# Fitting a minibinder to a Streptomyces D-alanyl-D-alanine dipeptidase

The surface to be covered on this Streptomyces D-alanyl-D-alanine dipeptidase centres on a short strand near the N-terminus. Loops and helices surround it, mixing hydrophobic side chains with polar and charged ones.

Target sequence: MCAAHKGFPDGAVTRDHHAMTEIVLMSDARVAAIPVTECGEPLVDVRRHGGLLVDDRQEDAAGAFAYVRAGLLERLLKAQASLPDGLRLLFVEGYRPLSLQRSYFEEHMRELRALYPDWSAGRIHAAASRYVSPPSVAPHSAGAAVDLTLADADGRELDMGTRLDADPEDSDGACYTHAANIGARARAHRETLGSALTAAGLVNYPTEWWHWSFGDRYWALVTGAPAALYGPQEGPAPEGLVSDGLDVRGGSTDA

Starting minibinder, 91 residues long: MSVEIKNAILFVKEYENFLMIEFEYDGIPGSKYLMEKEDLEGDDGDSYKELIREFAKLVLEYLEKEPYEGDDLQEMQKEYIEALKKALEKL

Modelled complex:
Amino acid sequence: MCAAHKGFPDGAVTRDHHAMTEIVLMSDARVAAIPVTECGEPLVDVRRHGGLLVDDRQEDAAGAFAYVRAGLLERLLKAQASLPDGLRLLFVEGYRPLSLQRSYFEEHMRELRALYPDWSAGRIHAAASRYVSPPSVAPHSAGAAVDLTLADADGRELDMGTRLDADPEDSDGACYTHAANIGARARAHRETLGSALTAAGLVNYPTEWWHWSFGDRYWALVTGAPAALYGPQEGPAPEGLVSDGLDVRGGSTDA
Amino acid sequence: MSVEIKNAILFVKEYENFLMIEFEYDGIPGSKYLMEKEDLEGDDGDSYKELIREFAKLVLEYLEKEPYEGDDLQEMQKEYIEALKKALEKL
């Protein structure tokens, strides 16, 4: 599998029989270094525009979780249309307001400064990025990332091998997209999800089978695009978000 | 399992079908490196240090051939490379 995900530099370390695939973390400084040429697409509420099933487990008070960039919604609908009959995308989380992301990041930095008072500000920032995406690069705060799973025609969530948001230690690595320690049906479901999303132009974050993005800094780094299309958004006032009355407020933490 | 040499820690986490190699220098994480078990030879009958040495060589080779862009990023990369070189010298 990792060969299909090796969108990083051609001729990486994959010479002979010791092929090694680099998984660039969201906290990597190379992600932050990607410039943004913001295209200006609005955030739209997928509940009002689409044929996507939306799960409310990540619902925030303002409903921001259900928003994505308009171009991302278009791609998700394309992916939905390409799924085999009887299968549906199940949308779980999209947009996280930048103000919320910033507050989580700042809180974590305060905790680290208390533990390591002699560390420089730059070192504190780098360490905090291990646990919380910095606001400038958080793909959910750009409206560019989604946490997704699959459902059947009745809306029942399919077995994907782990719950969404599983971590590597508790799942024995099964949360990694290409893990083999999941049932054959779950493996097939992940392949179905991934094929549809990849064909629609999204990239996977390989440590999280559920996390997919398009147009953000991570996507640009992985695909070799010279710039991201989508940068972090504060979330405009409700009447200014989308001409069709969509609303954007609050969000959840990106793990 | 992990090996710490000065301020560098290289973790090798084993999963059913792959190894995940994680590098950390002075508390700052680098990328994760995935290696399929089908690409490995033999048992780990040798010490865990030998496995970590081979992975550190692969990471070093990768970092030396893929320069980061920008002065700050190049400085970070140089620190990672130096730490790995020192670790390899001790093993």

All structures and mutational effects described here come from computation, with no experimental measurement. Each mutant is compared with the parent, meaning the best design up to that point. The starting design has no reliably predicted position on the target.

## 1. E14S

Replacing the binder's Glu14 with serine is expected to reduce affinity. The mutation removes a negative charge from the second strand, but neither design docks convincingly, so no contact explains the loss.

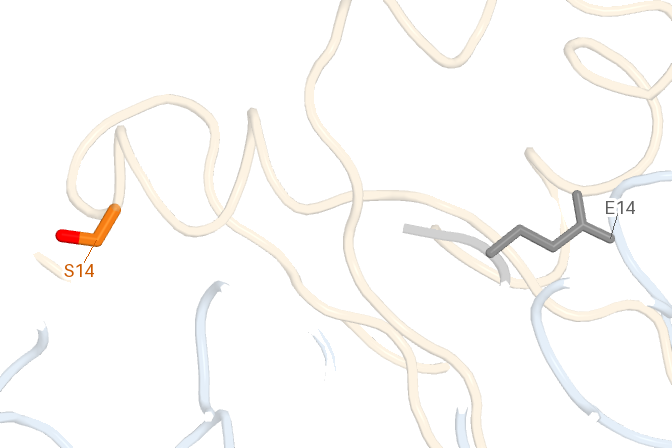
E14S, with the old side chain gray and the new one orange; target residues, blue in the close-ups, are too distant to appear here. In every panel, a dashed line is a polar contact in that particular model; the discussion ignores those that don't recur across predictions.

## 2. Y15L

Predicted binding is weaker with Y15L. A binder loop loses an aromatic ring and its hydroxyl while keeping hydrophobic bulk. With both poses uncertain, we cannot say which feature matters.

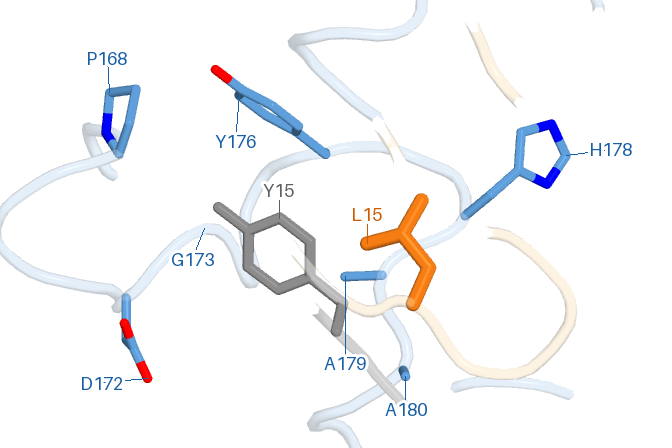
Y15L, with target residues including Pro168, Asp172 and Tyr176.

## 3. Y68F

For Y68F, the predicted effect is negative. Only a hydroxyl disappears from this binder loop, which suggests that the polar group is useful, although there is no dependable pose to show how.

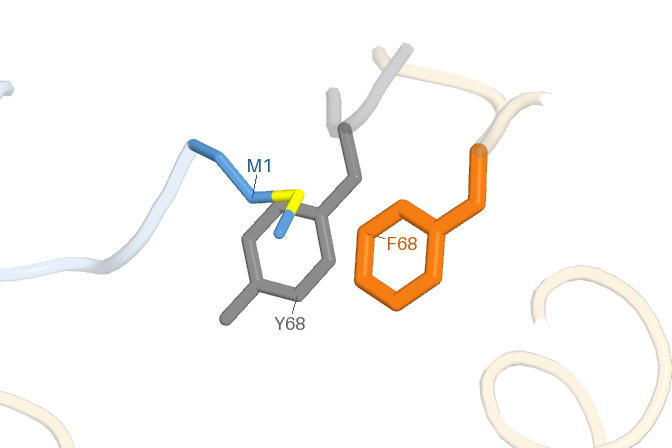
Y68F, with target Met1.

## 4. L34V

Predicted affinity rises sharply with L34V, and the binder now takes up a well-defined position. Val34, in its fourth strand, forms a backbone-to-backbone hydrogen bond with target Thr21 and rests against target Ile23. Binder Gly30 and Lys32 continue the pairing with target Leu25 and Ile23, respectively.

Valine is shorter than leucine, and its branched beta carbon favors strand geometry. Either property may help the two backbones meet. This mutant becomes the parent.

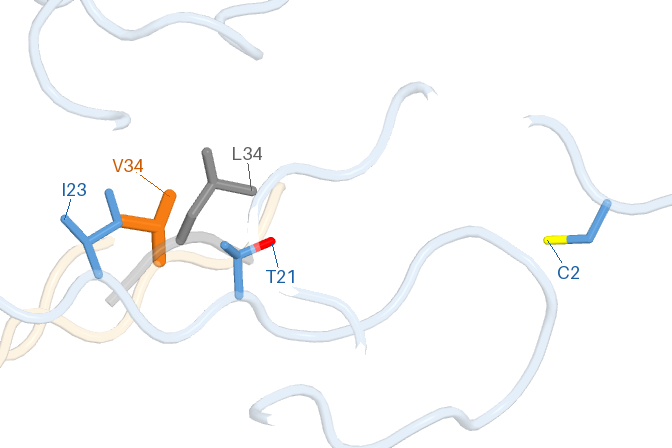
L34V, with target Cys2, Thr21 and Ile23.

## 5. F55L and L73N

Together, F55L and L73N are predicted to destabilize the complex severely. In the parent, Phe55 on the first helix lies against target Met20, while Leu73 on the second meets target Ala29 and Arg30. The mutant has no reliable pose. Shrinking one hydrophobic side chain and making the other polar probably disrupts this packing, but their effects cannot be separated.

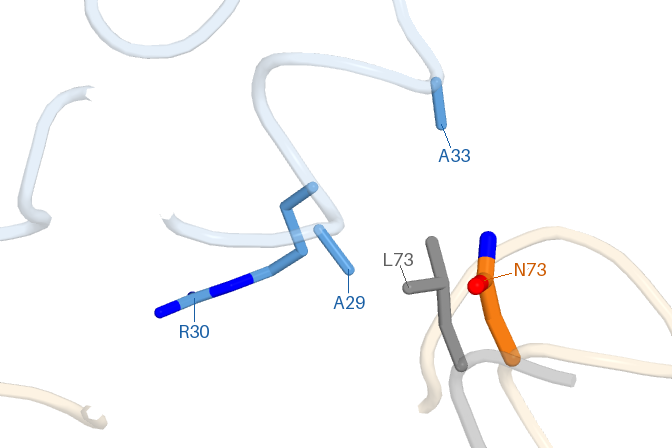
L73N overlaid on the parent's pose, with target Ala29, Arg30 and Ala33.

## 6. E61F

With E61F, predicted affinity falls steeply. Glu61, on the binder's first helix, has no persistent target contact, yet docking becomes uncertain when phenylalanine replaces it. The contacts do not explain this result.

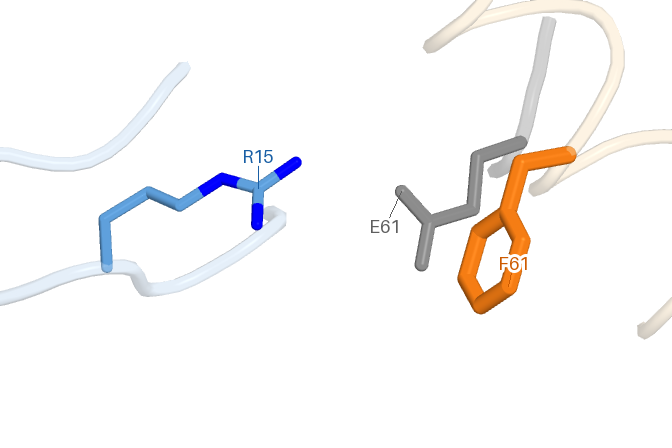
E61F overlaid on the parent's pose, with target Arg15.

## 7. V59A

V59A is expected to reduce affinity greatly. Binder Val59 sits one helical turn from Phe55, and both press against target Met20. Alanine offers much less hydrophobic surface, and the defined pose is lost, perhaps because the methionine is no longer snugly enclosed.

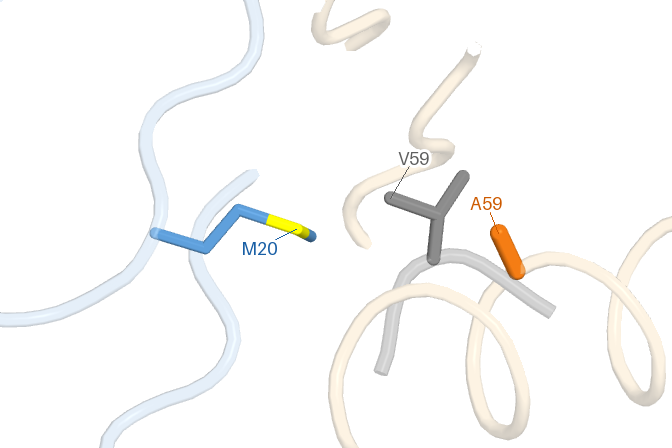
V59A overlaid on the parent's pose, with target Met20.

## 8. Y68D

The predicted effect of Y68D is strongly negative. In the parent, loop residue Tyr68 both lies against target Arg30 and hydrogen-bonds to it. Aspartate might seem a natural partner for arginine, but this mutant cannot be placed reliably. Read alongside Y68F, tested in the starting design, the result suggests that tyrosine's reach and hydroxyl both count.

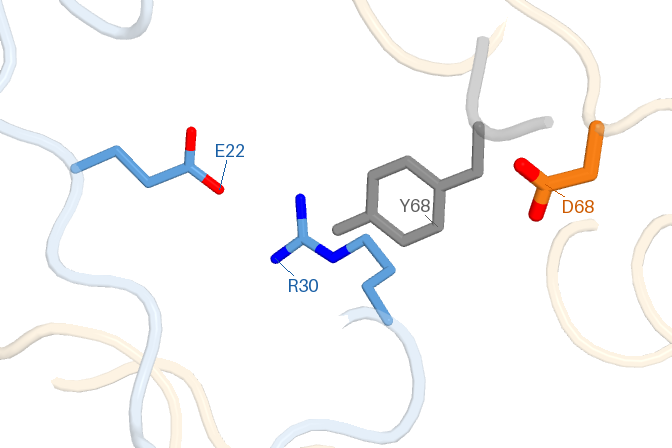
Y68D overlaid on the parent's pose, with target Glu22 and Arg30.

## 9. V34R

Predicted binding is far weaker with V34R. Binder Val34 pairs with the backbone of target Thr21 and touches target Ile23, whereas the arginine mutant finds no convincing pose. A long, charged side chain probably fits poorly at this close hydrophobic contact.

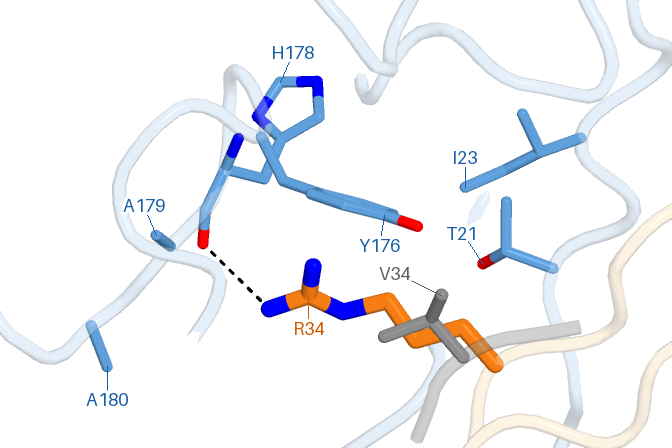
V34R, with target residues including Thr21, Ile23 and Tyr176.

## 10. G27D

G27D is predicted to destabilize the complex. Gly27, in a binder loop, only grazes target Ala126. Aspartate instead contacts target Gly122, and binder Pro29 gains a contact with target Ser129. These additions do not account for the loss; possibly the loop needs a backbone shape that glycine adopts more easily.

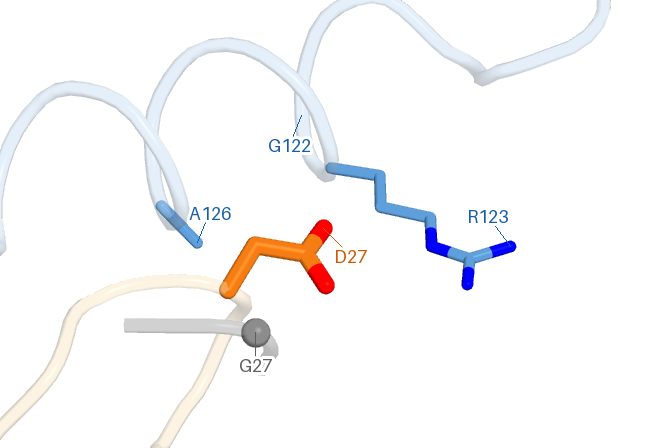
G27D, with target Gly122, Arg123 and Ala126.

## 11. V34I

V34I makes predicted affinity fall sharply. Binder Ile34 keeps the backbone bond to target Thr21 and the packing against Ile23, and also reaches target Tyr176. However, binder Phe18 loses its contact with target Gly173, so the extra carbon may crowd the neighboring interface. Leucine, arginine and isoleucine are all larger than valine and all fare much worse, which points to a size limit.

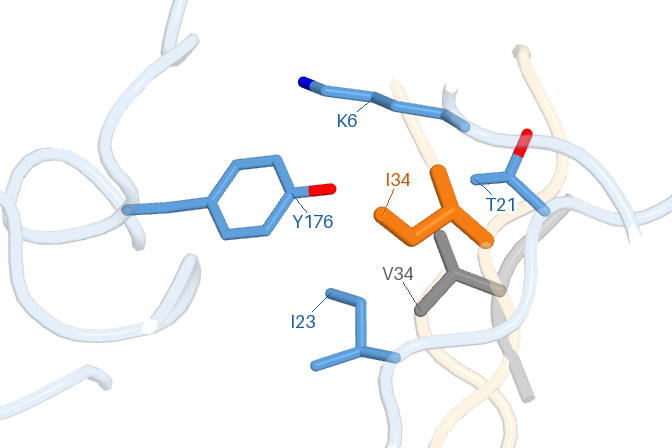
V34I, with target Lys6, Thr21, Ile23 and Tyr176.

## 12. Y33L

Y33L has a large negative predicted effect. From the binder's pairing strand, Tyr33 contacts target Met20 and Glu22 and hydrogen-bonds to the latter. The leucine mutant has no dependable pose, plausibly because it supplies neither the broad ring nor the hydroxyl that suit this partly hydrophobic, partly charged patch.

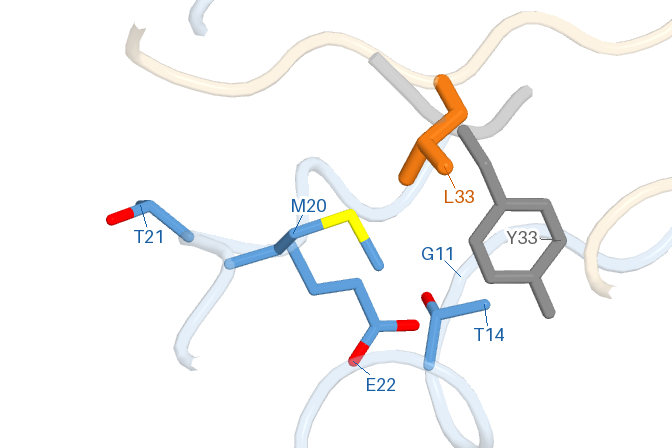
Y33L, with target residues including Met20, Thr21 and Glu22.

## 13. E36A

E36A leaves predicted affinity essentially unchanged. Glu36, further along the same binder strand, only brushes target His178 and Ala180, and alanine makes no lasting contact. There appears to be little to lose here. The parent keeps Glu36.

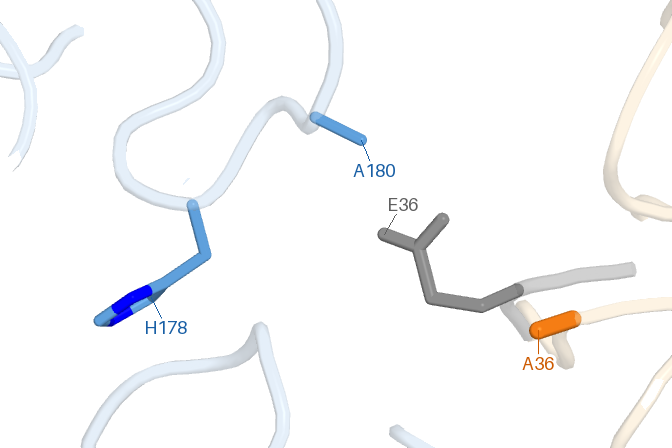
E36A, with target His178 and Ala180.

## 14. G30Q and K32A

Combining G30Q and K32A is expected to enhance affinity greatly. Both binder positions keep their backbone bonds, to target Leu25 and Ile23 respectively. Gln30 adds packing against target Asp28 and a hydrogen bond to the backbone of target Ala29. Ala32 still touches target Leu25 but gives up lysine's hydrogen bond to target Tyr176.

Contacts also shift elsewhere. Binder Glu16 now hydrogen-bonds to target Asn181, while binder Asn17 bonds to that residue's backbone and rests on target Ala180. Binder Ser31 loses its hydrogen bonds to target Asp28 and Arg30.

Glutamine may secure one end of the strand while alanine lets the nearby loop approach, but neither mutation is tested alone. Both join L34V in the new parent.

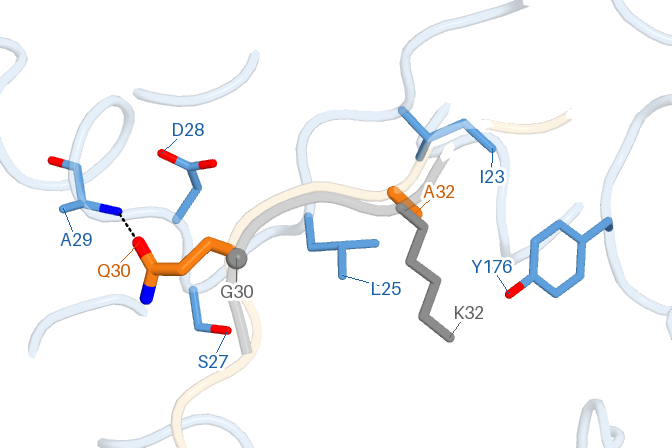
G30Q and K32A, with target residues including Leu25, Asp28, Ala29 and Tyr176.

## 15. L58M

Predicted binding is about the same with L58M. On the binder's first helix, methionine turns leucine's glancing contact with target Met20 into proper packing. Binder Phe55, Val59 and Tyr62 already surround that residue, so further coverage may add little. The mutation is not kept.

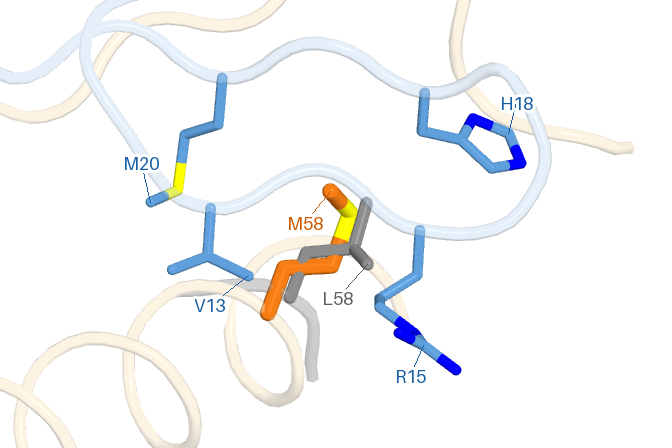
L58M, with target Val13, Arg15, His18 and Met20.

## 16. N17A and M20V

The pair N17A and M20V is predicted to destabilize the complex greatly. In the parent, loop residue Asn17 engages target Ala180 and the backbone of Asn181. The binder's own Met20, in its third strand, lies against target Tyr176. Alanine's side chain cannot hydrogen-bond, and valine lacks methionine's reach. Either change, or both, could explain why the pose becomes uncertain.

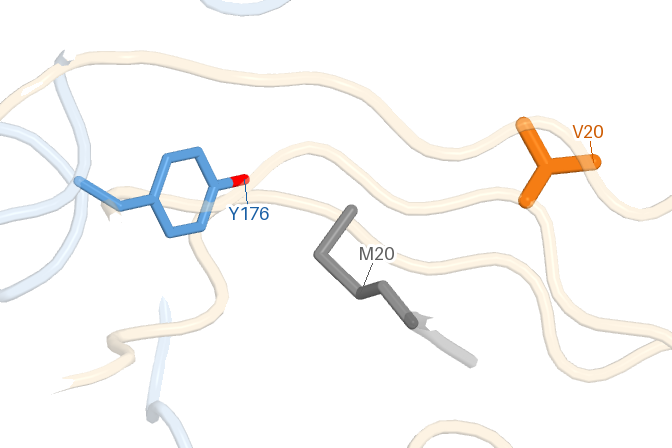
Binder M20V overlaid on the parent's pose, with target Tyr176.

## 17. S31T and L58M

With S31T and L58M together, the predicted effect is neutral. On the pairing strand, binder Ser31 only skims the target, whereas Thr31 hydrogen-bonds to target Glu22, Arg30 and the backbone of Ile23. Binder Met58 again packs against target Met20.

Since L58M alone makes little difference, S31T probably does little too. Its new hydrogen bonds may merely replace bonds to water. Neither mutation is carried forward.

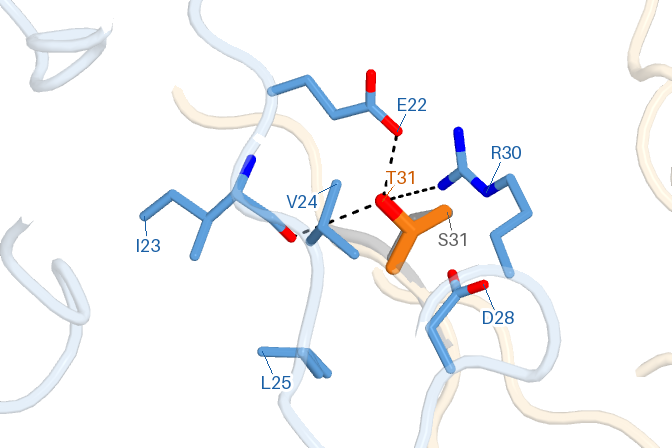
S31T, with target residues including Glu22, Ile23 and Arg30.

## What this target wants from a binder

The best design is mutant 14, carrying G30Q, K32A and L34V. Its interface is modelled with confidence, and its predicted binding is far stronger than that of the starting design.

Final sequence: MSVEIKNAILFVKEYENFLMIEFEYDGIPQSAYVMEKEDLEGDDGDSYKELIREFAKLVLEYLEKEPYEGDDLQEMQKEYIEALKKALEKL

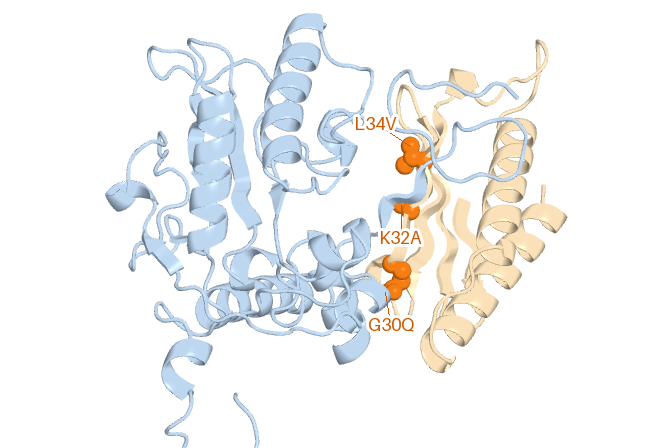
The final complex, with the target pale blue, the binder pale orange and side chains that differ from the start as orange spheres.

The predictions favor a binder strand that pairs with the backbone of target Thr21, Ile23 and Leu25. Along it, they prefer compact valine at position 34, tyrosine at 33, and the combination of glutamine at 30 with alanine at 32.

Around this strand, they favor substantial hydrophobic side chains: binder Phe55 and Val59 against target Met20, Leu73 against target Ala29 and Arg30, and binder Phe18 and Met20 against target Tyr176. Hydrogen bonds from binder Tyr68 to target Arg30, and from binder Asn17 to target Asn181, support the edges. The evidence for positions 17, 20, 55 and 73 comes from double mutants, and that for Phe18 from contacts alone.

The predictions argue against enlarging binder position 34, trimming the side chains that cradle target Met20, or placing aspartate at 27. They also favor retaining Tyr15, which in the final model covers target Pro168 and bonds to Glu169, as well as Glu14 and Glu61, whose roles remain unexplained. Extra contacts alone, as at positions 31 and 58, need not raise predicted affinity.